# Designing a minibinder for an Acidithiobacillus DUF2147 protein

The target was a DUF2147 domain-containing protein from Acidithiobacillus.

Target sequence: MCYRLALAILVVLGAALRSQPVWARDESICGVWATSHGEAYIRIYRVDGLFDGISLPSAEASVAAARAHHQPVILSGFAASPDHPGLYRYGRIFDPRNGQHFQGRLTLESEDRLKVYGYLGFSWLGGSTHWRRVATRSCSLSADAATAGKEHVP

Starting minibinder: EPAAELLSAERDGDILRLRIRLFDSTPTEVRALHFPLEPGERKRVDAKIEDNVITLEFEDTGNEVYVQAPDLEPLHIEVGDDGNVKLNAEPE

Structure prediction before any mutation:
């Protein structure tokens, strides 16, 4: 009787460590990124289990400040891939210079290097660039501004 | 082999109902987001899972829907102008 209880406890502990839910466990992408030519700073953060990125007026600006200054959302709806850590799929990239929208893919190639790949329906129109991390920030906006979480996806 | 397949797509006016079967996992909860045209905006849509079948129902006012669950590879749905529904399509 006792050895069977001990065995069940060990199995349960192992299963518990394995079974933790992961809506967006890979949070390493969050922070402030400089575009390849230093044209902009993009703050990547999590909303509703997806990753968005807003242009900042300066590298140290908050998302609230960026919104108050009507800064564009550049990255929208990037989904982490649990089977491929560092890969974020099915997002949308907005180019405010020409108003175009691209489907996109993000690859965290190292702690400080992000590959940004955009494409238009067919891969022959795709292109990639690299952004460099300039700061690490929390993925959660509600931790930085308690009332910011009131702005929900309906 | 695909991780999911589209079982059906039915229309009732502007409402689209999808049924998607999962092959390798059966999460206990799901959520779905509909992507409108404006960047950074999205809407929660009705989604549920029973056994390994996900049911979605939404107004067909945009062309992309995400389906999420804990530890599930992302499911991405595109709705074409002709009413065709594509699951996890990526360009070459």
């Amino acid at each position: 009787m006792c050895y069977r209880l001990a065995l069940a406890i060990l199995v349960v502990l192992g299963a518990a460590l394995r079974s933790q839910p992961v809506w967006a466990r890979d949070e390493s992408i969050c922070g402030v990124w400089a575009t390849s030519h230093g044209e902009a700073y993009i703050r990547i953060y999590r909303v509703d289990g997806l990753f968005d990125g807003i242009s900042l007026p300066s590298a140290e600006a908050s998302v609230a400040a960026a919104r108050a200054h009507h800064q564009p959302v550049i990255l929208s709806g990037f989904a982490a891939s649990p089977d491929h850590p560092g890969l974020y799929r099915y997002g949308r990239i907005f180019d405010p210079r020409n108003g175009q929208h691209f489907q996109g893919r993000l690859t965290l190639e190292s702690e400080d290097r992000l590959k940004v790949y955009g494409y238009l329906g067919f891969s022959w129109l795709g292109g990639s660039t690299h952004w460099r991390r300039v700061a690490t920030r929390s993925c959660s906006l509600s931790a930085d501004a308690a009332t910011a979480g009131k702005e929900h996806v309906p | 082999e695909p991780a999911a397949e589209l079982l059906s797509a039915e229309r009732d006016g502007d409402i689209l109902r999808l049924r998607i079967r999962l092959f390798d996992s059966t999460p206990t909860e799901v959520r779905a987001l509909h992507f409108p045209l404006e960047p950074g905006e999205r809407k929660r849509v009705d989604a549920k899972i029973e056994d390994n079948v996900i049911t979605l129902e939404f107004e067909d006012t945009g062309n992309e829907v995400y389906v999420q669950a804990p530890d599930l590879e992302p499911l991405h749905i595109e709705v074409g102008d002709d009413g065709n529904v594509k699951l996890n399509a990526e360009p070459e």

Every structure and binding outcome here was predicted from computer models, and none was measured.

## The binder's interface loops

In step 1, G40D with E92Q weakened predicted binding. Binder loop residue Gly40 had hydrogen-bonded through its backbone to target Ser76, and aspartate kept no steady contact. The terminal Gln92 lost the binder's faint touch on target Ser123 and Trp124. Glycine's flexibility may have suited that loop, but the substitutions came together, so we cannot separate them.

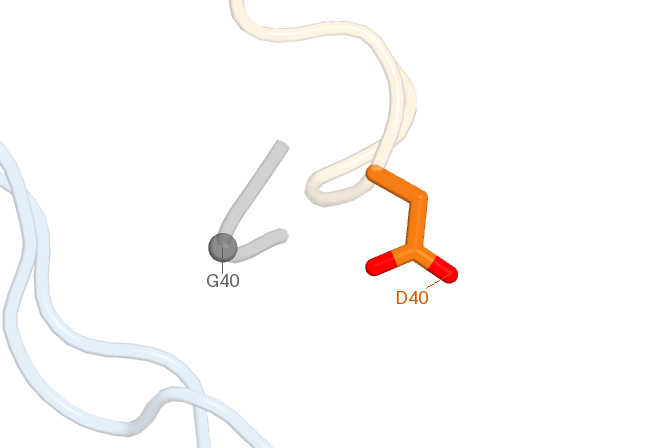
G40D, with the old binder laid onto the new pose and no target residue near enough to draw; close-ups show old side chains gray, new ones orange and target residues blue. Each close-up shows one of several predicted models, with close polar atoms joined by dashes; only those that persist from model to model count as bonds in the text.

In step 2, the variant with F35D, E73L and E90S behaved as a severely compromised binder in the model, with no reliable placement. Look at what these loop residues had been doing. Binder Phe35 had rested on target Leu50, Ser76 and Gly77. Binder Glu73 had hydrogen-bonded to target Ser81 and paired with Arg89, while binder Glu90 had formed salt bridges with target Arg89 and Arg105. Losing nonpolar packing and complementary charge together was plausibly too much.

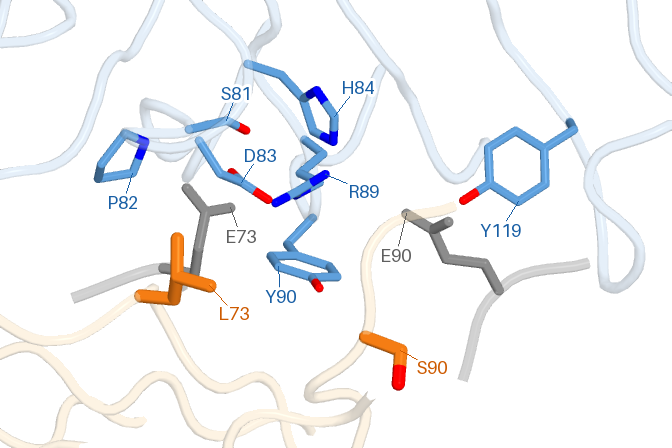
E73L and E90S, near target Ser81, Asp83, Arg89 and Tyr90.

Step 3, P70M with E73Y, raised a flag for a large predicted affinity loss. Binder Pro70, in a loop, had lain against target Pro21 and Trp23, and tyrosine removed the charge that binder Glu73 offered target Arg89. The variant could not be positioned with confidence, so its new contacts were unknown.

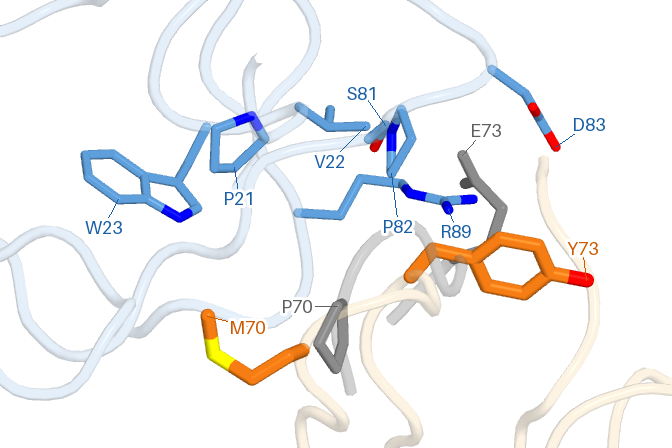
P70M and E73Y, near target Pro21, Trp23, Ser81 and Arg89.

In step 4, predicted binding with E73D and P91H worsened sharply, again without a trustworthy pose. Aspartate kept the charge of binder Glu73 but shortened its reach. Histidine replaced a rigid tail proline that had nestled against target Tyr119 and Ser123. Either could have mattered.

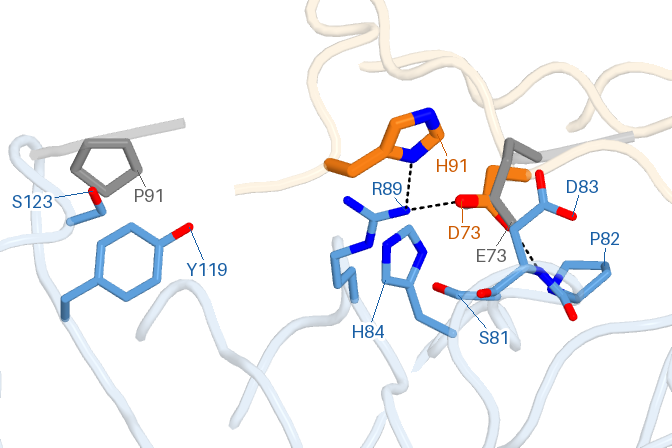
E73D and P91H, near target Ser81, Arg89, Tyr119 and Ser123.

With E73R and E78R in place at step 5, predicted binding was about the same as for the parent, our best design so far. Binder Arg73 gave up the links to target Ser81 and Arg89 and only grazed Asp83. On strand 7, binder Arg78 leaned on target Gln103, where glutamate had hydrogen-bonded. So Glu73 was not indispensable. Perhaps ending its repulsion with target Asp83 offset the losses, although the uncharged replacements ended that too, in variants that fared badly. We kept the parent.

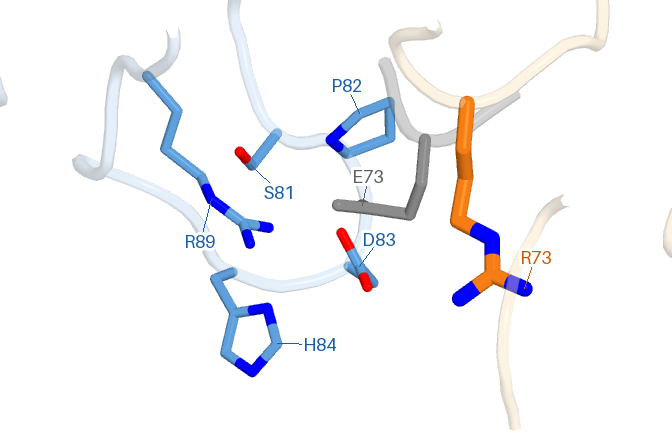
E73R, near target Ser81, Asp83 and Arg89.

At step 6, P70T with N88K was predicted to be highly detrimental, leaving no dependable pose. Binder Asn88 had only brushed target Tyr90, whereas binder Pro70 had contacted target Pro21 and Trp23. Both variants lacking this proline fared badly, suggesting a role for its ring, though it was never changed alone.

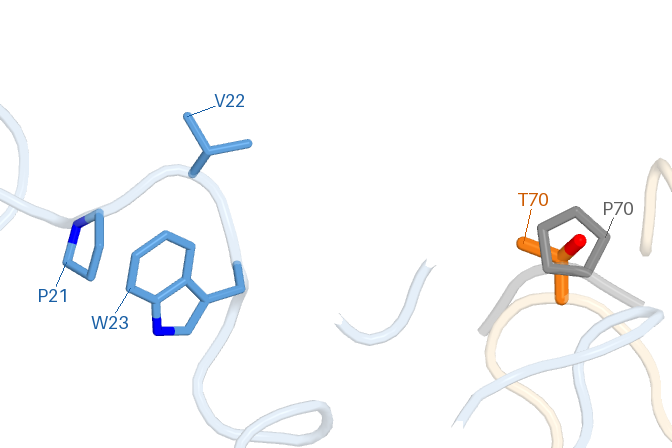
P70T, near target Pro21, Val22 and Trp23.

In step 7, L37P with A89E improved predicted binding. Both binder loop positions stayed peripheral: Pro37 still skimmed target Arg92, and Glu89 skimmed target Tyr90 and now Tyr119. Elsewhere, binder Pro74 gained packing on target Ser81, and the backbone of binder Pro91 bonded to target Arg105, while the Gly40 bond from binder to target Ser76 disappeared. The benefit may have been indirect, through loop shape. This became the parent.

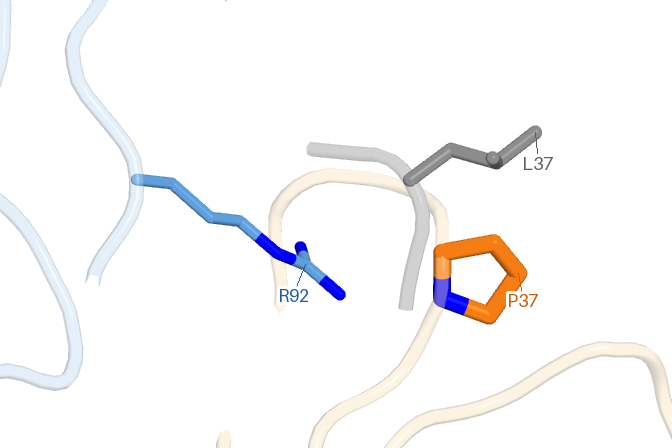
L37P, beside target Arg92.

## The face opposite target Leu50 and Tyr90

In step 8, the F35M and Y66H variant behaved as an improved binder in the model. In the parent, binder Phe35 had shifted onto target Arg92; methionine settled on target Leu50, a natural partner for a flexible, nonpolar chain. On strand 6, binder His66 preserved tyrosine's packing on target Leu50 and Tyr90 and its hydrogen bonds to the backbone of Gly77 and Tyr90. Binder Arg42 also gained a hydrogen bond to target Ser76. We carried both substitutions forward, unable to credit either alone.

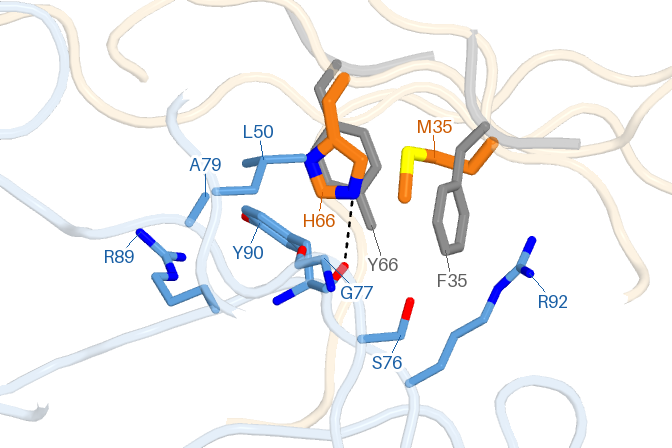
F35M and Y66H, near target Leu50, Gly77, Tyr90 and Arg92.

Step 9, R31Q with H76Y, was flagged for a predicted affinity loss. On strand 3, binder Gln31 retained arginine's hydrogen bond to the backbone of target Asp48 but lost its packing on Trp23. On strand 7, binder Tyr76 lay against target Tyr90, as histidine had. Salt bridges from binder Asp71 and Glu73 to target Arg25 and Arg89, respectively, also vanished. Arginine's longer chain may have helped seat this edge.

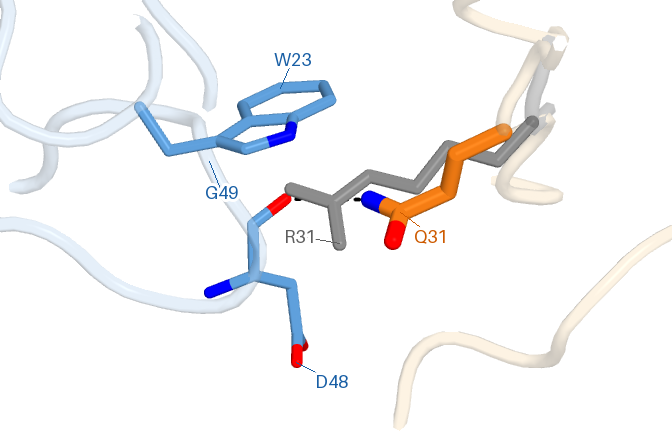
R31Q, near target Trp23, Asp48 and Gly49.

At step 10, predicted binding with P27Y, R42P and E92A worsened greatly, and no convincing complex emerged. Binder Pro27 and Glu92 had made little or no contact, but binder Arg42 had reached from its loop to target Asp52 and Ser76. Proline can supply neither that salt bridge nor that hydrogen bond, making it our leading suspect.

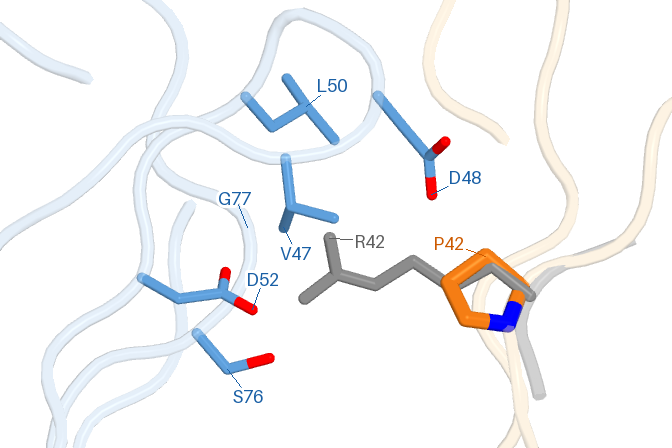
R42P, with the variant laid onto the parent's pose, near target Leu50, Asp52 and Ser76.

## Binder strand 7, its neighbouring loop and the tail

With L72A and H76Y in place at step 11, predicted binding roughly matched the parent's. Binder position 72 hardly reached target Pro82 either way. This time binder Tyr76 added a hydrogen bond to target Gln103 while staying on Tyr90, but binder Asp71 lost its salt bridge to target Arg25. Gains and losses may have cancelled, and the parent stayed.

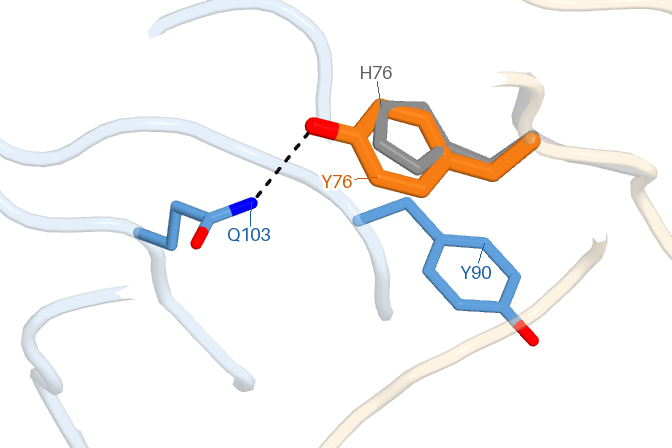
H76Y, beside target Tyr90 and Gln103.

In step 12, T26I, L72I and E90S together were predicted to be detrimental. Binder position 26 remained without steady contact, and position 72 remained marginal. Binder Ser90, however, short and uncharged, lost glutamate's salt bridges to target Arg89 and Arg105 and most of its contact with Tyr90. That seemed the likeliest cause.

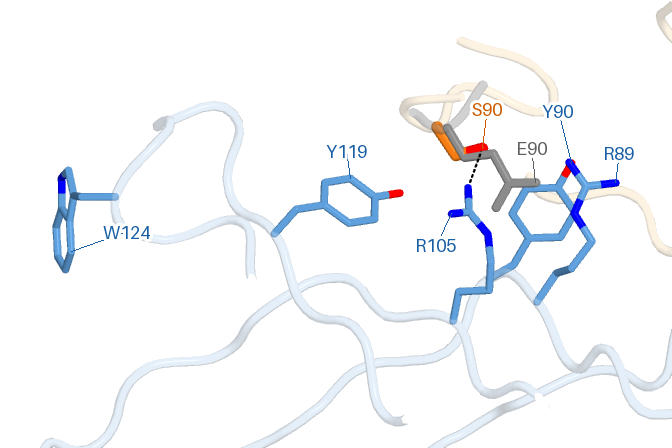
E90S, near target Arg89, Tyr90 and Arg105.

In step 13, P74T with E90D greatly weakened predicted binding. Binder Pro74 had spanned target Ala79, Ser81 and Tyr90; threonine held only Ala79. Binder Asp90 still paired with target Arg89 but no longer engaged Arg105 or Tyr90, suggesting that length mattered alongside charge. Binder His66 also lost its bond to target Gly77.

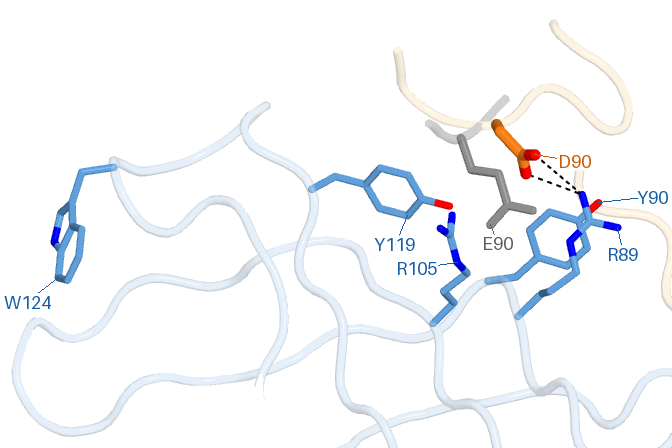
E90D, near target Arg89, Tyr90 and Arg105.

At step 14, the variant with P27A, H34Q and H76Y behaved as a stronger binder in the model and became the parent. Binder positions 27 and 34 had no steady target contact before or after. Binder Tyr76 again combined packing on target Tyr90 with a hydrogen bond to Gln103. It is tempting to credit the tyrosine, but remember that it had also appeared in worse and equivalent variants. The contacts alone did not explain the gain.

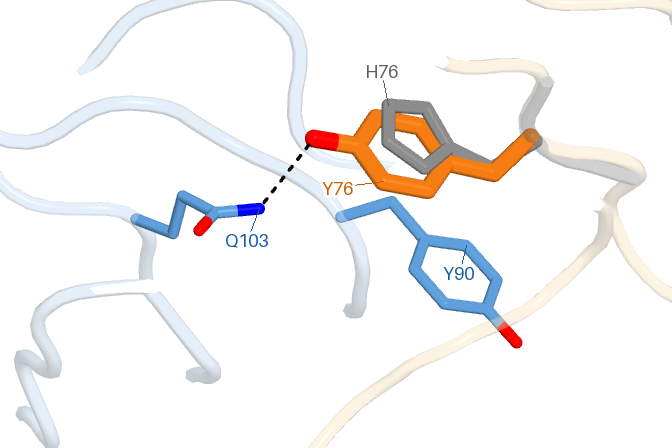
H76Y, with target Tyr90 and Gln103.

Step 15, E73Q, Y76F and E89K, drew a flag for a large predicted affinity loss. Binder Gln73 still bonded to target Asp83 but let go of Ser81 and Arg89. Binder Phe76 stayed on target Tyr90 yet lacked the hydroxyl to bond with Gln103. Binder Lys89 put positive charge near an arginine-rich target patch, which may have added repulsion, and binder Pro91 lost its backbone bond to target Arg105.

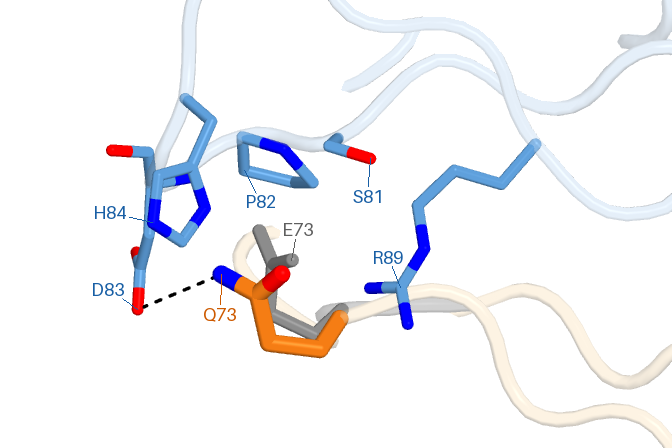
E73Q, near target Ser81, Asp83 and Arg89.

## What this target wants

The best design came from step 14 and carried P27A, H34Q, F35M, L37P, Y66H, H76Y and A89E. It was predicted to bind far better than the starting design, with a confidently modelled interface.

Final sequence: EPAAELLSAERDGDILRLRIRLFDSTATEVRALQMPPEPGERKRVDAKIEDNVITLEFEDTGNEVHVQAPDLEPLYIEVGDDGNVKLNEEPE

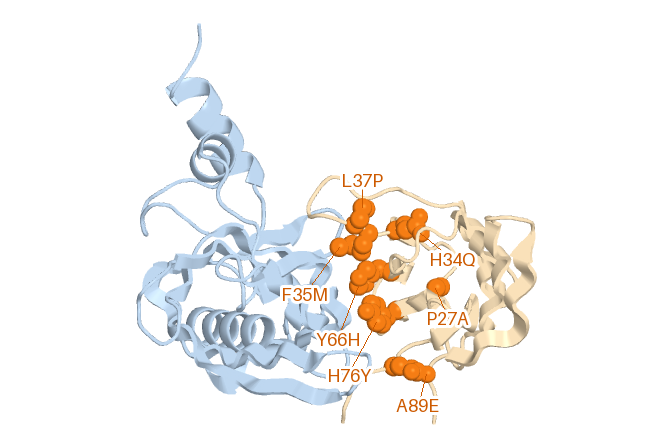
The whole final complex, with the target pale blue, the binder pale orange and side chains that differ from the start as orange spheres.

So what should we take away? The predictions favored rings around target Tyr90: a hydrogen-bonding aromatic at binder position 66 that also covered target Leu50, proline at binder 74, and tyrosine at binder 76, within reach of target Gln103. Flexible methionine was accommodated at binder 35, ending up against target Ser76.

Around that centre, they favored long, complementary charges. Binder Glu90 served target Arg89 and Arg105, binder Glu64 met target Arg92, and binder Arg42 met target Asp52, with binder Arg31 beside target Asp48. Binder position 73 suited glutamate, though arginine was tolerated alongside E78R.

The predictions argued against shortening binder Glu90, putting uncharged residues or aspartate at binder 73, and replacing binder Arg42 or the prolines at 70, 74 and 91. Because every step combined substitutions, each of these preferences remains an inference.